# Designing a minibinder against HicB

The target is the antitoxin HicB from Enterococcus faecium, or possibly one domain of it.

Target sequence: MKYFFCAVFEWKGNEYAVKFPDFPDLYTHGETLEDAFEMAQEVLEGYLVLLELQEKEIPSPTPVQELNARIKRSENVNLFVVKANTKVAKARNKQNYDRKSVTVEHYLNVLAAEENINLSKALNDLLREKLI

Starting binder, 65 residues: SPALEYFQILLKSAIYMGKIDRLAEHVAKIFTKEDKEEALEYVKEQAKTDPKNREALEKLIKLLQ

Modelled complex:
């Protein structure tokens, strides 16, 4: 499933600390904003996957408007929305390949053979680009 | 396992931020007995191979038992 939860990012002078108002036990950090966002997504997805597998209740996200009123904002404290996709996260934990039959236009099949293109790799690269 | 993968991510931040007690309490509330045992074995192995964080990891081992 797709989820959207707000996170509080605080710049500590040398790194970002991240907390989740809806999940008091979730926290992470990063040296850059990009690192902190990546870690925030990973920890949120990991926890939500665990809750889904255990069939535990997942709270509704607190509306951003309500959090904006409650969180003391400053130049070093900002509120960002973090997206999580538990279907993608669960699929990544599998090390399996499926066999699929596909139809390829003849001229493309001839050209791909001439270039020694690995069709399985090309298909997976395209699917990752479109879906992730 | 999904529980172990989640634990590994959270452990990294817990060590850095000094939240070992909070992590142990969270695990006690959320993890099954089997998942907790798997996390404990992971922490024991990390304590052998990460001398920088050994003290924090040994504290966590005591708390998870």
């Amino acid at each position: 499933m797709k989820y959207f939860f707000c996170a509080v990012f605080e710049w500590k002078g040398n790194e970002y600390a991240v907390k989740f108002p809806d999940f008091p036990d979730l926290y992470t950090h990063g040296e850059t904003l990009e690192d902190a966002f990546e870690m925030a997504q990973e920890v949120l997805e990991g926890y939500l996957v665990l809750l889904e597998l255990q069939e535990k209740e997942i709270p509704s996200p607190t509306p951003v408007q309500e959090l904006n009123a409650r969180i003391k904002r400053s130049e070093n404290v900002n509120l960002f929305v973090v997206k999580a996709n538990t279907k993608v996260a669960k699929a990544r934990n599998k090390q399996n390949y499926d066999r699929k039959s596909v139809t390829v236009e003849h001229y493309l099949n001839v050209l791909a053979a001439e270039e020694n293109i690995n069709l399985s790799k090309a298909l997976n690269d395209l699917l990752r680009e479109k879906l992730i | 396992s999904p529980a172990l993968e989640y634990f590994q991510i959270l452990l990294k931040s817990a060590i850095y931020m000094g939240k070992i007690d909070r992590l142990a309490e969270h695990v006690a509330k959320i993890f099954t007995k089997e998942d907790k045992e798997e996390a404990l074995e992971y922490v024991k192995e990390q304590a052998k191979t990460d001398p920088k964080n050994r003290e924090a990891l040994e504290k966590l081992i005591k708390l998870l038992q």

The target's site combines a helical face (E42, V43, G46, Y47, L50, Q54), a strand (Y27, T28, H29) and acidic loop residues (E15, D25). None of these binders has been made or assayed, so all structures and outcomes are computed. Each variant alters the working design, the best binder so far, and is compared with it.

## The second helix and its neighbours

Binder I30 makes a backbone hydrogen bond to target Q54, and binder F31 rests on target L50. What does I30L/F31L do?

Prediction: The variant ranks lower and cannot be placed reliably on the target. Either substitution could be responsible.

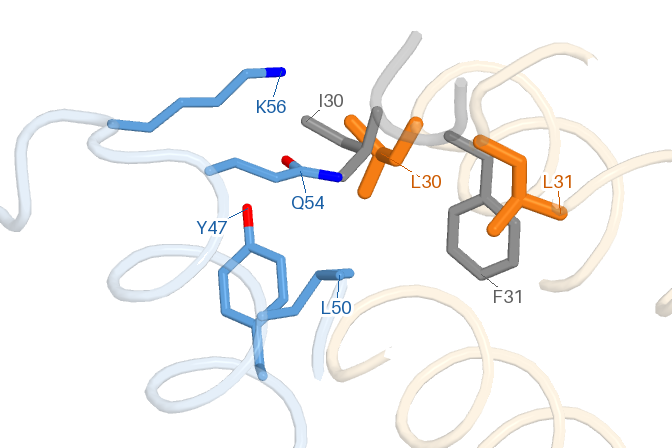
I30L/F31L overlaid on the earlier pose near target Y47, L50, Q54 and K56, with old side chains gray, new ones orange and target residues blue. The close-ups each come from a single predicted structure, whose polar contacts are dashed; the discussion ignores those that don't recur across predictions.

Binder A14 touches target Y27, while binder H26 hydrogen-bonds to target D25 and lies against target Y47. How does A14M/H26M fare?

Prediction: It underperforms in silico, with an uncertain binding mode. Methionine may crowd position 14 or fail to replace histidine's polar contact.

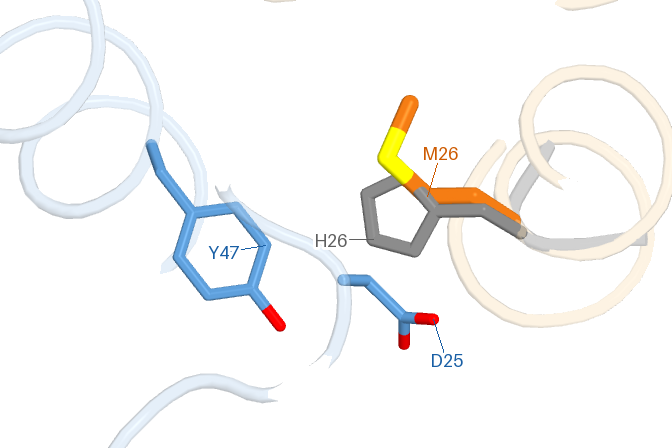
H26M overlaid on the earlier pose beside target D25 and Y47.

What about H26Y alone, which offers target D25 and Y47 a different polar ring?

Prediction: It ranks lower, and no dependable complex emerges. Tyrosine is longer than histidine, so its hydroxyl may overshoot the aspartate.

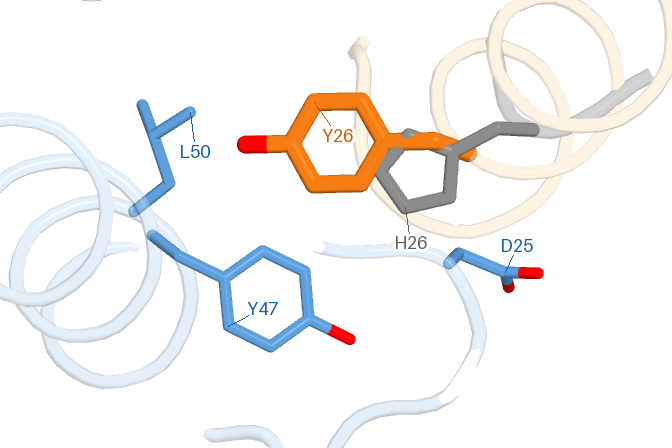
H26Y beside target D25, Y47 and L50.

## Along the target's helical face

Binder Y6 nestles among target L26, G46, Y47 and L50. What follows from Y6R?

Prediction: It is predicted to weaken binding, and the placement becomes unreliable. A glycine in a helix leaves room for a ring, and this largely nonpolar patch probably accommodates arginine's charge poorly.

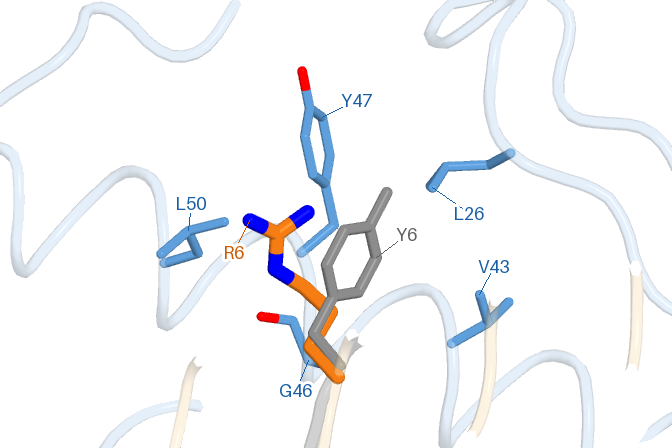
Y6R overlaid on the earlier pose among target L26, V43, G46, Y47 and L50.

Binder I9 contacts target E42 and V43, and binder I30 has its backbone bond to target Q54. Where does I9L/I30R rank?

Prediction: Lower, without a trustworthy arrangement. Altered branching at position 9 or a charge near the target's leucines could each be the cause.

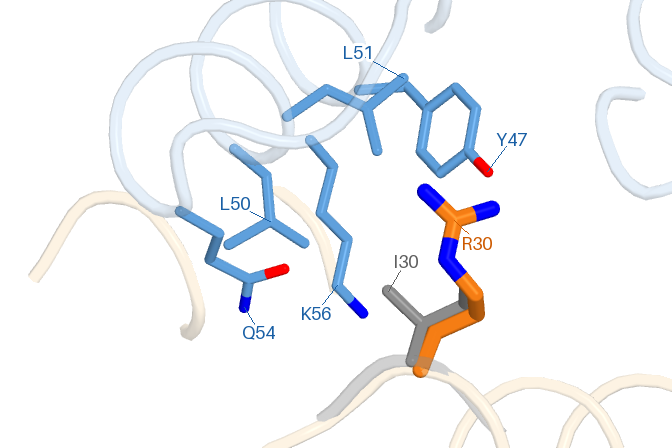
I30R overlaid on the earlier pose near target Y47, L50, L51, Q54 and K56.

## Around the rim

Binder K29 only grazes target D25 and K56, as binder D35 does target Q54. Does K29H/D35S matter?

Prediction: It underperforms in silico and leaves the docking uncertain. Such faint contacts do not explain the result.

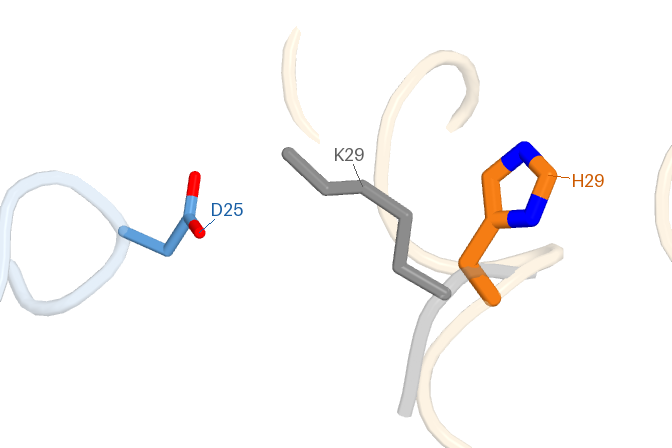
K29H overlaid on the earlier pose near target D25.

Binder Y16 hydrogen-bonds to target E15 and leans on target H29, while binder I30 meets target Q54. What comes of Y16K/I30L?

Prediction: It ranks higher and becomes the working design. Binder K16 forms a salt bridge with target E15 and still touches target H29. Binder L30 keeps the backbone bond and gains target Y47. Elsewhere, binder S13 settles against target T28, and binder F31 leaves target L50. Charge pairing, closer nonpolar fit or both may account for the gain.

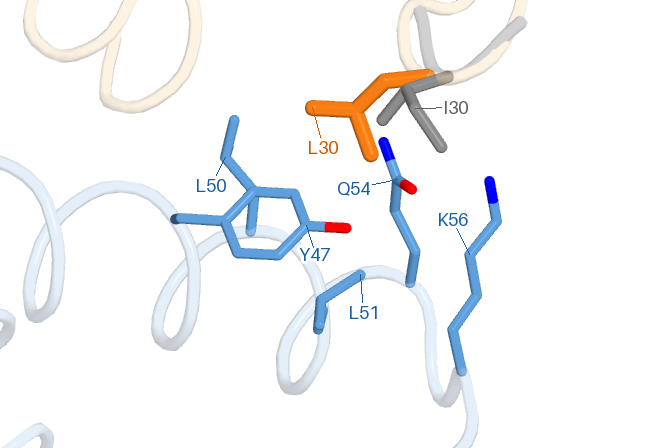
I30L near target Y47, L50, L51, Q54 and K56.

Binder L23 makes only glancing contact with target Y27. What is the effect of L23M?

Prediction: It is predicted to strengthen binding and is carried forward. Methionine is just as marginal a contact, but binder L30 now reaches target L50. The benefit may be indirect, through the way the binder's helices fit together.

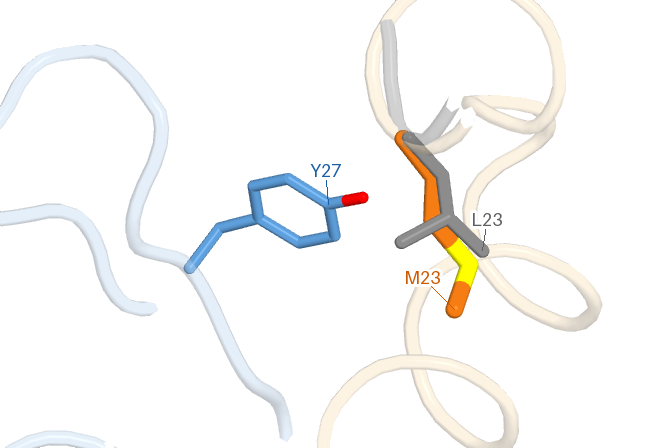
L23M beside target Y27.

With binder M23 skimming target Y27, and binder L30 against target Y47, L50 and Q54, what happens on reverting both with M23L/L30I?

Prediction: The variant ranks far lower. Both positions keep their partners. Binder K29 gains a salt bridge to target D25, and binder F31 replaces binder A3 on target L50. These contacts do not explain so large a drop, though its size suggests that leucine's shape at position 30 matters alongside the methionine.

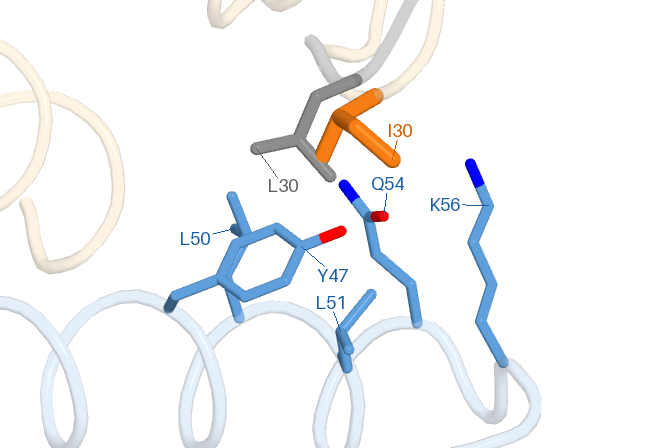
L30I near target Y47, L50, L51, Q54 and K56.

## The polar contacts

Binder E5 hydrogen-bonds to target N93, and binder K16 pairs with target E15 beside target H29. How does E5Y/K16H compare?

Prediction: It outperforms the working design in silico and takes its place. Binder Y5 hydrogen-bonds to target E42 instead, while binder H16 hydrogen-bonds to target E15 and fits against both it and target H29. Removing a negative charge near target E42 may help, as may a compact ring at position 16, but this variant cannot separate them.

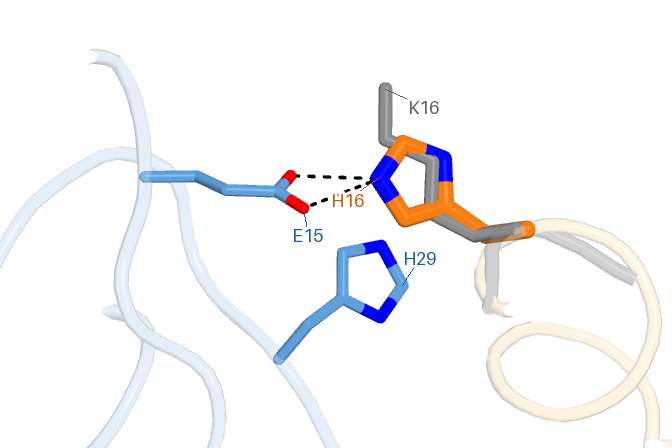
K16H beside target E15 and H29.

Binder H26 touches target D25 and Y47 and hydrogen-bonds to the former. What does H26L bring?

Prediction: It is predicted to weaken binding greatly. Leucine touches both residues but cannot form the bond. Binder Y5 also loses its bond to target E42, and binder I9 leaves target V43, although binder M17 and K19 gain strand contacts. Together with H26Y, this suggests that the aspartate needs a polar partner of histidine's reach.

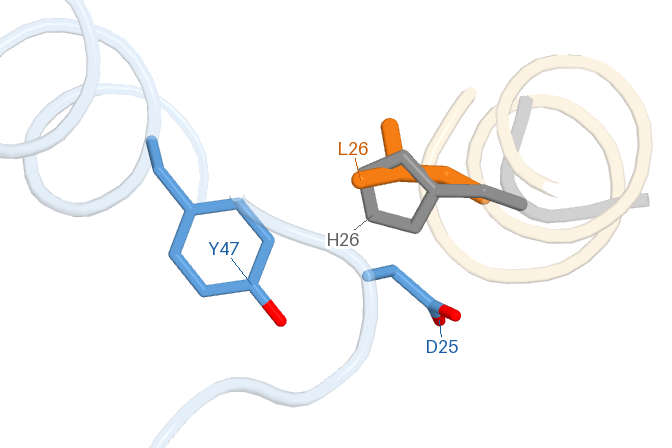
H26L beside target D25 and Y47.

## Across the helix and strand

Binder Y6 now contacts target L26, V43, G46, Y47 and L50, and binder L30 meets target Y47 and Q54. Where does Y6R/L30H land?

Prediction: It ranks far lower, with no credible placement. Arginine is already unfavorable by itself in the starting binder, so histidine's share is unknown.

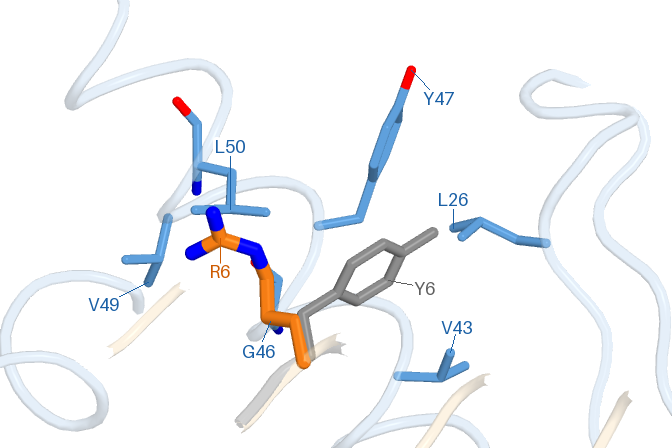
Y6R overlaid on the earlier pose among target L26, V43, G46, Y47, V49 and L50.

Binder H16 hydrogen-bonds to target E15 and adjoins target H29. What if H16Y restores the original ring?

Prediction: It underperforms in silico. Tyrosine makes the same contacts, and binder R22 even gains a salt bridge to target D25. The contacts leave the loss unexplained, though the smaller ring may fit more comfortably.

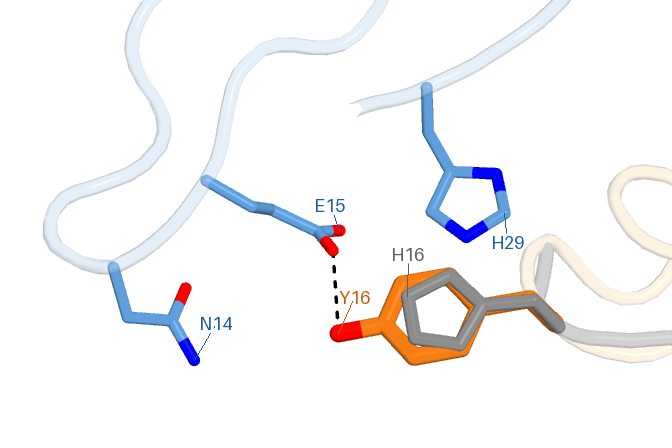
H16Y beside target N14, E15 and H29.

Binder K19 lies along target Y27, and binder L30 against target Y47 and Q54. How does K19P/L30S do?

Prediction: It ranks lower. Proline scarcely reaches target Y27, and serine keeps only the backbone bond to target Q54. Binder L10 and A14 lose target Y27, and binder H26 loses its bond to target D25, while binder M17 picks up target Y27 and H29. Proline may shift the second helix, and serine is probably too small to cover target Y47.

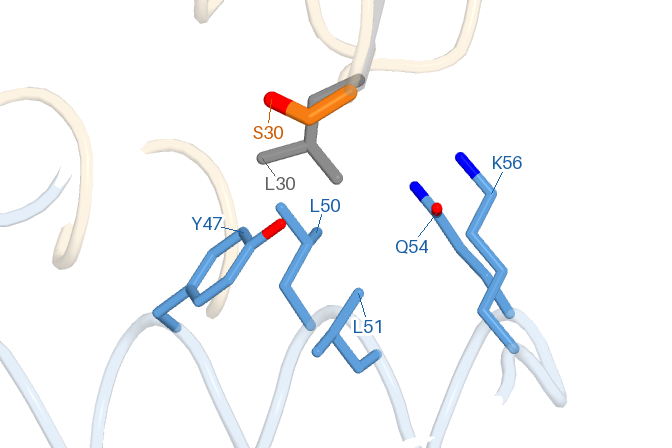
L30S near target Y47, L50, L51, Q54 and K56.

Binder I9 covers target E42 and V43, while binder S13 sits against the target strand, hydrogen-bonding to its T28 and H29. What results from I9S/S13W?

Prediction: It underperforms by a wide margin in silico, and its position on the target is unresolved. Serine probably gives up nonpolar contact at position 9, while tryptophan may crowd the strand and forfeit its hydrogen bonds.

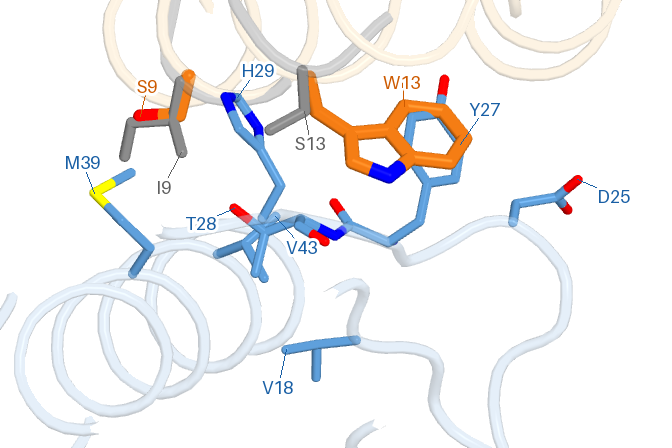
I9S/S13W overlaid on the earlier pose near target Y27, T28, H29, M39 and V43.

Binder Y6 lies over target G46 and its neighbours, and binder H16 meets target E15 and H29. What does Y6R/H16Y give?

Prediction: It ranks far lower and yields no reliable complex. This agrees with each substitution ranking lower alone.

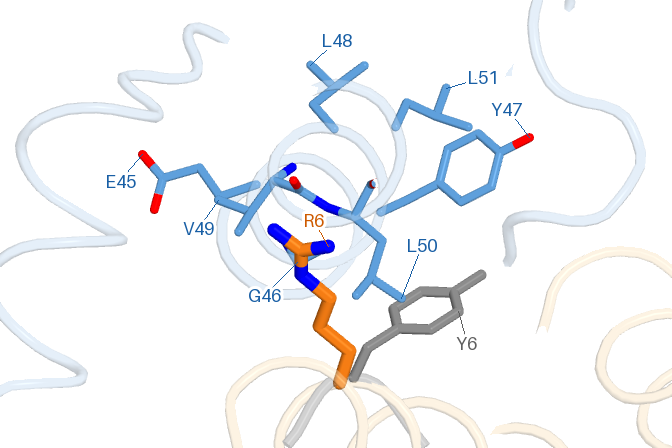
Y6R overlaid on the earlier pose beside target residues E45 through L51.

## What HicB wants from a binder

The best design carries E5Y/Y16H/L23M/I30L. It ranks far higher than the start, and its interface is predicted with confidence.

Final sequence: SPALYYFQILLKSAIHMGKIDRMAEHVAKLFTKEDKEEALEYVKEQAKTDPKNREALEKLIKLLQ

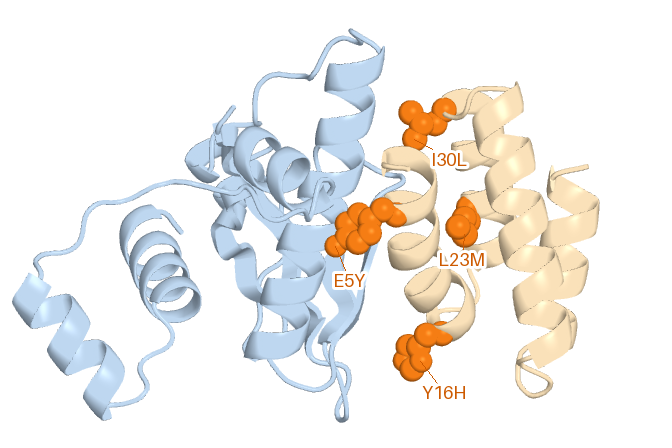
The final complex, with the target pale blue, the binder pale orange and side chains that differ from the start as orange spheres.

On the binder's first helix, the predictions favor tyrosine at position 6 over the nonpolar patch around target G46, and histidine over tyrosine at 16 beside target E15 and H29. With support only from paired substitutions, they also favor isoleucine at 9 against target V43, a small hydrogen-bonding serine at 13 against the strand, and tyrosine at 5 toward target E42.

On the second helix, they favor histidine at 26 for target D25, methionine at 23 despite its minimal contact, and probably leucine at 30 against target Y47.

They disfavor arginine at binder position 6 and leucine or tyrosine at 26. Less certainly, they argue against bulk at 13, proline at 19 and polar residues at 9 or 30. An extra modelled salt bridge is no guarantee of a higher rank, so each contact is best judged with the rest of the interface.